# Swapping side chains on a minibinder for a metallo-beta-lactamase domain

The surface this binder covers is largely hydrophobic: strands bearing aromatic and aliphatic side chains, bordered by loops and a helical patch. It belongs to a bacterial metallo-beta-lactamase domain-containing protein, and our 90-residue minibinder meets it with an N-terminal loop, two helices and the loop between them.

Target: MIAHLTPGHTKGCTTWTTKIRDGKKIYDVVFVGSQSVLDYKFVGQESYPGITSDFERSFALLNHLPCDIFLASHGSFFHFVKKHEGLLRGDANAFIDPDGYKTYLRESEHEFRNKVAQQKTAQK

Starting binder: QRRVSNEPLAEVLMNLYEHVLKYGEGSLILLRIFLVALKQVIKQADDGDADEEMVKVFLKMLDELEKSPNKEIAKIVKEYKKEFEELIKQ

The two are predicted to dock like this:
Amino acid sequence: MIAHLTPGHTKGCTTWTTKIRDGKKIYDVVFVGSQSVLDYKFVGQESYPGITSDFERSFALLNHLPCDIFLASHGSFFHFVKKHEGLLRGDANAFIDPDGYKTYLRESEHEFRNKVAQQKTAQK
Amino acid sequence: QRRVSNEPLAEVLMNLYEHVLKYGEGSLILLRIFLVALKQVIKQADDGDADEEMVKVFLKMLDELEKSPNKEIAKIVKEYKKEFEELIKQ
């Protein structure tokens, strides 16, 4: 299992990756550290020094991680309830969701960039 | 200095156990994900009181999964439990 520092949401936010064998198939699994963009200051006096560059570098790293299955601290980030219902209906592959990982990152990065842009517009 | 956090691993472990695995509802893929995450959390644990209590909580989860009404979960957990016991001795 591999640790990747992905700071921004917190200074210590960490993403973990591993490979899981199931028969002859090997899956890339990402335990994604939260990429939630709270009411941080990104322009001027940052909420912590370097938070803006941390988010930028973290998104760049996360976008290059191979991923078949992603999980997070909050089930809603990876649609846990829907996927669990799929398992109960007999879909053994319900948690395989590489497109969901890409969507999670894209939406989180969009929120980050919107907040940066809004704060640049508000600066005096 | 930034310190690695096992927070996403620990939270995933808790959620998978509490909502899926303890009811025998998981897939083999989810069970393997749980076991790999648990192995890493145990390897990262230090000798502090908080980490010792966390390890005890997670070992209790293994004991409960060994008793799972899902015989396939129980069998795989029995096979892996020896590895985790060896890991704790280190």

Every structure and binding change here is computed, and none is confirmed by measurement. Each step applies three swaps to the running best, and they carry forward only if the prediction improves.

## R2A, V20H and R32V

Does the R2A, V20H, R32V variant gain or lose affinity? It is predicted to lose a great deal. In the starting binder, R2 forms a salt bridge with target D54, V20 meets target F80 and H84, and R32 rests against target I20. The variant cannot be placed reliably, so its new contacts are unknown.

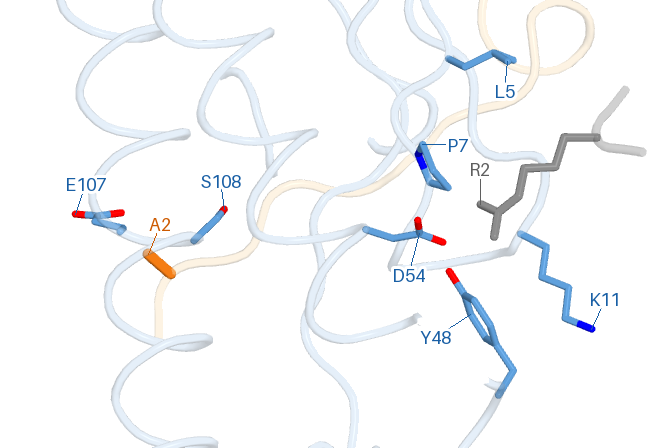
R2A laid onto the earlier pose near target P7 and D54, with the old side chain gray, the new one orange and target residues blue. Only one of the repeated predictions is pictured each time, with dashes for its possible hydrogen bonds; only those that persist from model to model count as bonds in the text.

## V4Y, S5D and N15M

What happens to binding with V4Y, S5D and N15M? It is predicted to go up, making this the running best. In the binder's opening loop, Y4 adds target L5 and W16 to valine's contacts, while D5 keeps the backbone hydrogen bonds to target T14 and W16. On helix 1, M15 trades a hydrogen bond to the target's S73 backbone for contact with its G75, F78 and F80. Flexible, nonpolar methionine plausibly suits those rings, though no single swap can claim the gain.

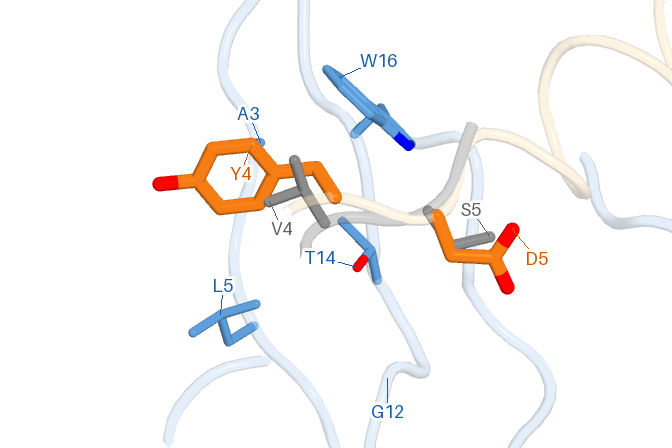
V4Y and S5D beside target A3, L5, T14 and W16.

## H19M, E25V and Q44V

Would H19M, E25V and Q44V make the design bind differently from the running best? Yes, more weakly, by prediction. Binder M19 still meets target F80, but V25 exchanges a hydrogen bond to target H84 for contact with target L87, and V44 no longer reaches target W16. The extra nonpolar contact may not repay those losses.

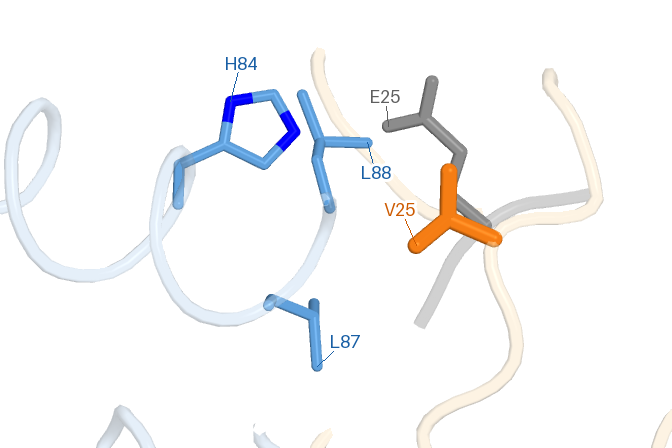
E25V beside target H84, L87 and L88.

## L9I, V12L and M15Y

Do L9I, V12L and M15Y reduce binding? Yes, modelled binding falls sharply. On binder helix 1, I9 keeps target W16 but loses M1 and F31. Binder L12 reaches further, to target A72 and F78, while binder Y15 loses F78. Shape seems to matter here as well as hydrophobicity.

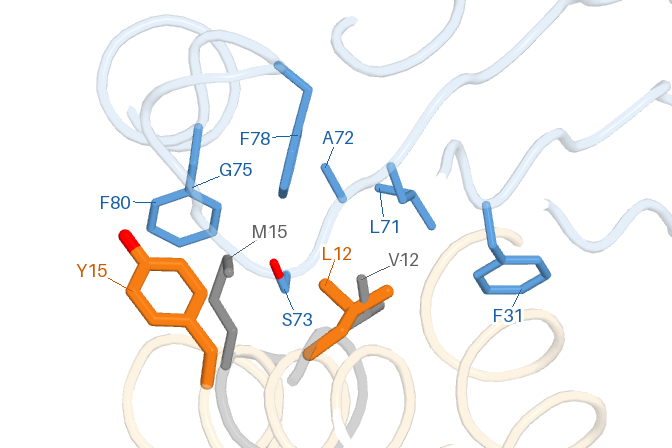
V12L and M15Y among target F31, L71, F78 and F80.

## V12D, V20A and Q40M

Is affinity gained or lost with V12D, V20A and Q40M? The prediction is a large loss. The pose shifts, and binder D12 leaves target F31 and L71 to hydrogen-bond with the target's G75 backbone, perhaps because burying a charge is costly. Binder A20 loses steady contact, although binder M40 adds target F31.

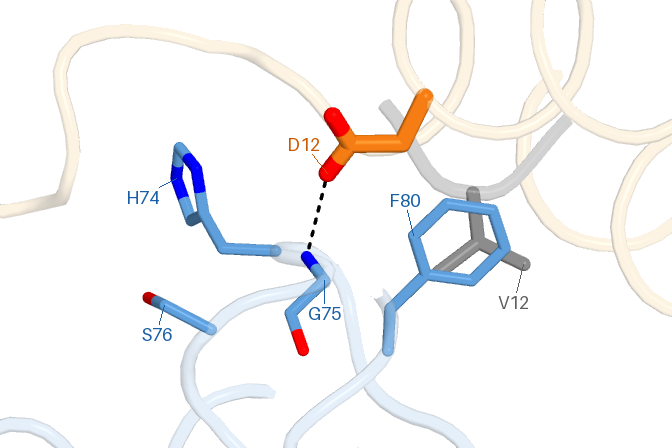
V12D near target G75 and F80, with the old binder laid onto the new pose.

## Y4F, V12L and R32K

What do Y4F, V12L and R32K do to binding? It is expected to drop steeply. Binder F4, lacking tyrosine's hydroxyl, has no stable hold on the target's strands. Binder L12 keeps valine's partners, and binder K32 gains a salt bridge to target D22. A loosened loop or crowding at position 12 could be responsible.

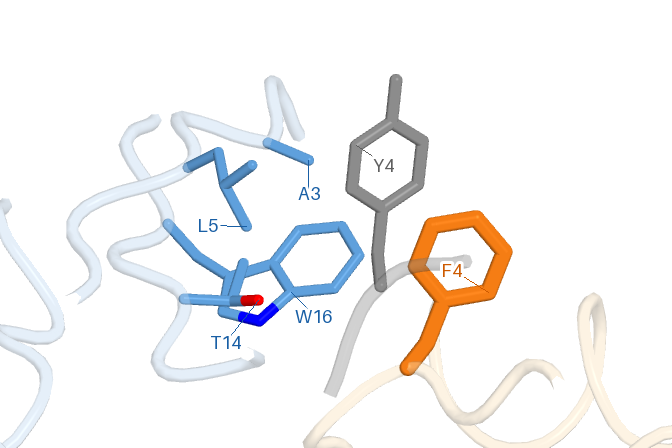
Y4F with target A3, L5, T14 and W16.

## P8Y, L9A and G26M

Would P8Y, L9A and G26M change how the design binds? Yes, it is predicted to bind far more weakly. Binder Y8 meets target W16 and S73 in place of F31 and V32, and binder M26 reaches target L88. Little A9 gives up leucine's contacts with target M1, W16 and F31, probably leaving that hydrophobic patch poorly filled.

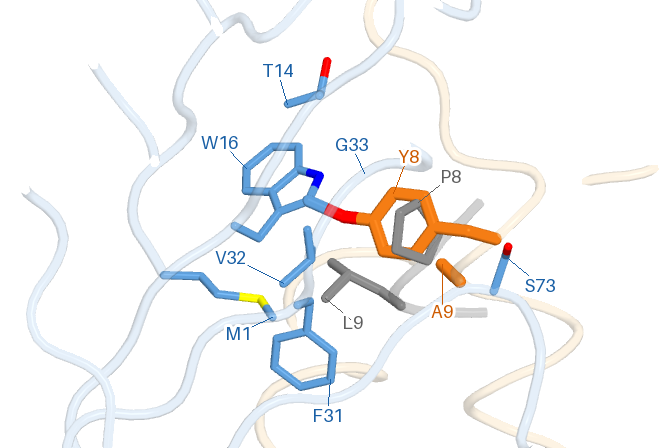
P8Y and L9A near target M1, W16, F31 and S73.

## L28K, I29D and A37W

Do L28K, I29D and A37W weaken binding? Yes, severely in the prediction, which finds no dependable pose. On helix 2 of the running best, L28 only grazes target D22, I29 lies against target D22 and Y27, and A37 faces target F31. Aspartate might repel D22, and tryptophan might not fit where alanine does.

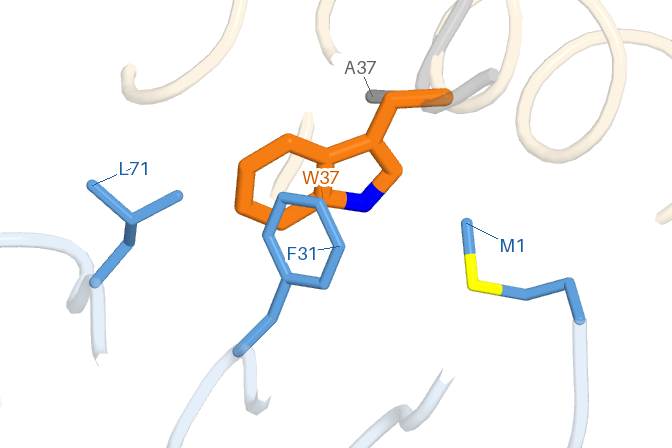
A37W laid onto the earlier pose near target M1, F31 and L71.

## L9Y, E11Q and V12K

Does the L9Y, E11Q, V12K variant gain or lose affinity? Computed affinity falls a long way, and the variant's placement is uncertain. In the running best, E11 touches target S73, while L9 and V12 share target F31. A bulky ring and a charge may both be poor fits for that nonpolar surface.

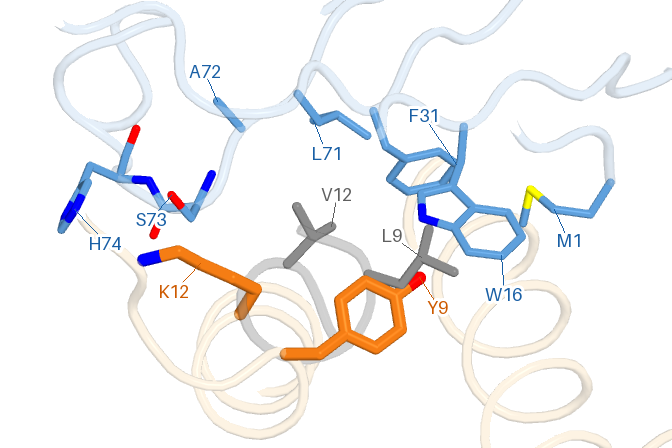
L9Y and V12K laid onto the earlier pose near target W16, F31 and L71.

## Y4V, N6T and E11S

What happens to binding with Y4V, N6T and E11S? It is predicted to stay about level, so the running best stands. Binder V4 keeps target T14 and W16 but loses A3 and L5. Binder T6 and S11 retain target W16 and S73, respectively. Tyrosine's extra reach appears dispensable, at least in this combination.

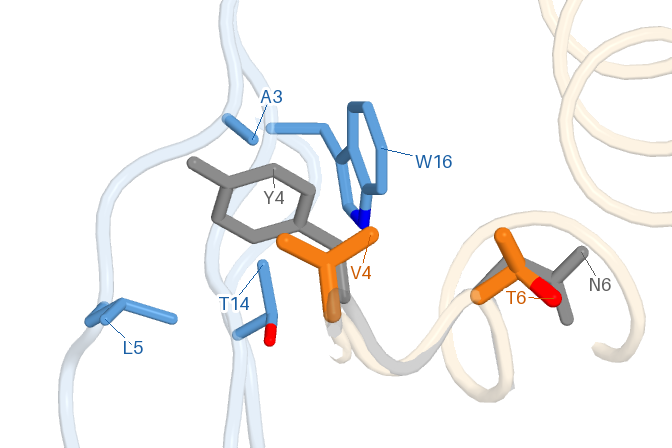
Y4V and N6T beside target A3, L5, T14 and W16.

## Y4R, I29E and L30I

Would Y4R, I29E and L30I leave binding any different? Yes, it is modelled as much weaker, with no trustworthy pose. Charges replace binder Y4, which lies along the target's strands, and binder I29, next to the target's acidic D22. Binder L30, which meets target F95, changes shape. Repulsion from D22 is again a possibility.

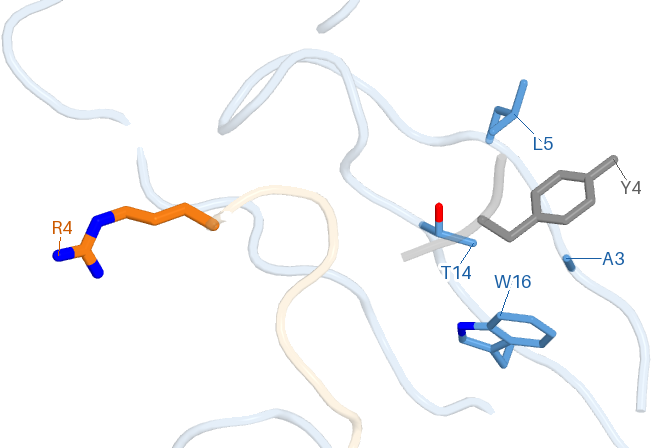
Y4R laid onto the earlier pose near target L5, T14 and W16.

## E25I, R32Y and Q40M

Do E25I, R32Y and Q40M reduce binding? Yes, predicted binding declines, and the binder sits differently. Its I25 loses the hydrogen bond to target H84, and its Y32 loses the one to the target's R21 backbone. Binder M40 adds target F31, apparently without making up the difference.

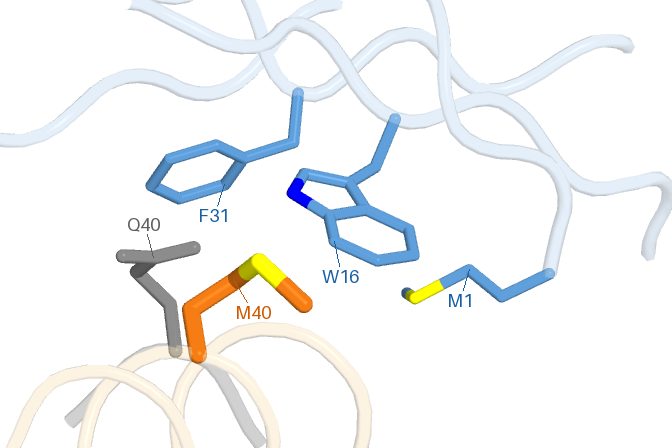
Q40M near target M1, W16 and F31, with the old binder laid onto the new pose.

## N6T, R32K and Q40E

Is affinity gained or lost with N6T, R32K and Q40E? Neither: it is computed to be about the same, and the swaps are not kept. Binder T6 still meets target W16, binder K32 holds target I20 and the R21 backbone, and binder E40 stays against target M1 and W16. Similar side-chain lengths probably preserve the fit.

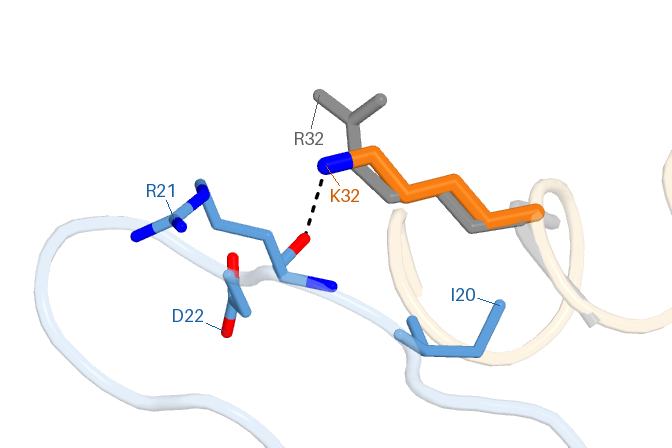
R32K beside target I20, R21 and D22.

## E11K, L30S and A37S

How does binding respond to E11K, L30S and A37S? It is expected to fall heavily. The pose shifts, and binder K11 leaves target S73. On helix 2, S30 loses target F95 and S37 only brushes target F31 and L71. Small, polar serines may offer too little to these nonpolar neighbours.

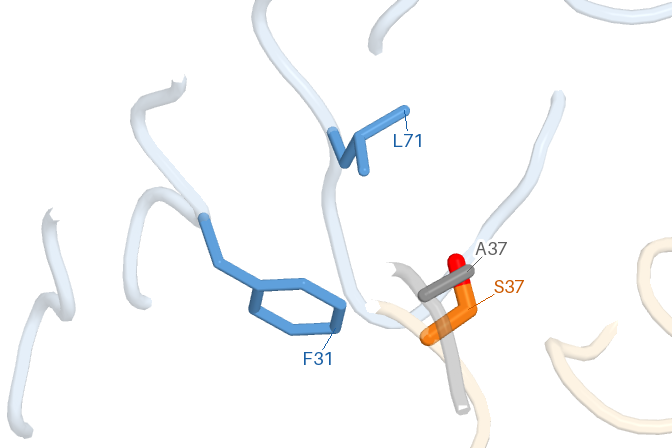
A37S near target F31 and L71, with the old binder laid onto the new pose.

## E11G, H19F and V20L

Would the E11G, H19F, V20L variant bind any differently? Yes, it is predicted to bind more weakly. Binder F19 extends from target F80 to H84 and L87, but binder G11 scarcely reaches target S73 and binder L20 has no steady partner. Binder E25 also loses its hydrogen bond to target H84, suggesting that the larger residues disturb this corner.

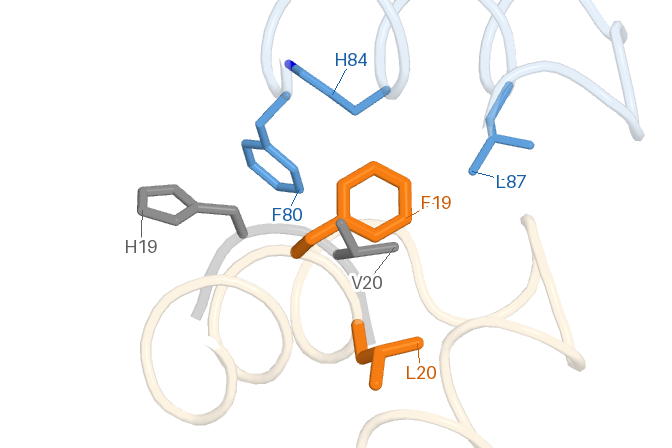
H19F and V20L near target F80, H84 and L87.

## N6F, L9I and L28I

Do N6F, L9I and L28I lower binding? Yes, modelled binding goes down. Yet binder F6 still meets target W16, binder I9 keeps target M1, W16 and F31, and binder I28 still skims target D22. Binder Q44 slips off target W16, but the contacts offer no clear explanation.

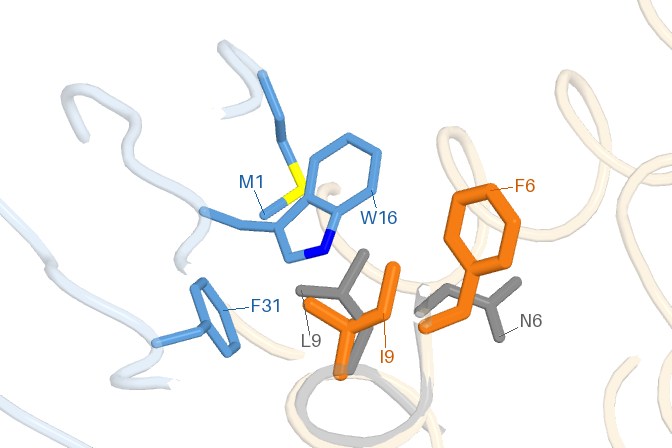
L9I and N6F beside target M1, W16 and F31.

## P8V, S27N and L30P

Does the P8V, S27N, L30P variant gain or lose affinity? It is predicted to gain, and becomes the running best. Binder V8 keeps target F31 and trades target V32 for A72. In the loop between the binder's helices, where serine hardly reaches the target, N27 rests on target L87 and hydrogen-bonds to the target's A92 backbone.

Binder P30 meets target L87 instead of F95, and sits near the start of helix 2, where proline is generally easier to accommodate. Nearby, binder R32 gains a salt bridge to target D22, while binder I33 loses target V29 and I69. A better-seated loop could explain the gain, but the swaps are not tested separately.

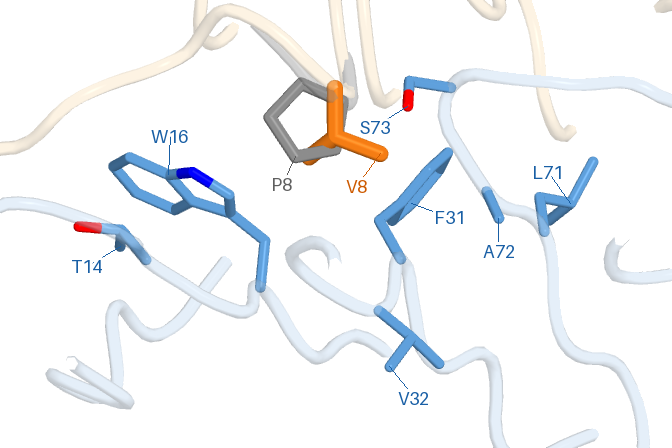
P8V among target F31, V32 and A72.

## The design with V4Y, S5D, P8V, N15M, S27N and L30P

The best design overall carries these six swaps. It is predicted to bind better than the start, with a confidently modelled interface.

Final binder: QRRYDNEVLAEVLMMLYEHVLKYGEGNLIPLRIFLVALKQVIKQADDGDADEEMVKVFLKMLDELEKSPNKEIAKIVKEYKKEFEELIKQ

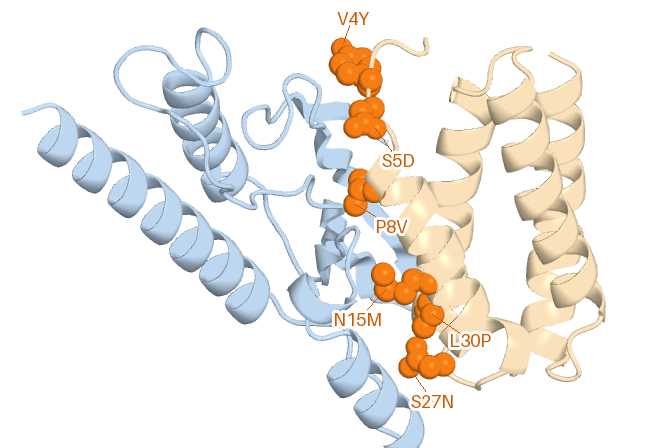
The final complex, with the target pale blue, the binder pale orange and the side chains that differ from the start as orange spheres.

## What this target wants

Because swaps always come in groups, each preference is an inference. The predictions favor a closely fitted nonpolar centre, with binder V8, L9, V12, I33, V36 and A37 around target F31. Every variant that replaces L9, V12 or A37 fares worse, even with similar side chains at 9 and 12.

At the target's helical patch, they favor methionine at binder position 15 against target F78 and F80, compact valine at 20, and hydrogen bonds from binder E25 to target H84 and from binder N27 to target A92. Binder P30 fits alongside, against target L87. Along the target's strands, tyrosine or valine can serve at binder position 4, with a backbone hydrogen bond from position 5 and a long, positive side chain at 32. Binder positions 6, 11 and 40 tolerate modest polar swaps.

The predictions argue against charge at binder positions 4 and 12, acids at 29, extra bulk at 12, 20 or 37, and trading the hydrogen bond at 25 for a hydrophobic side chain.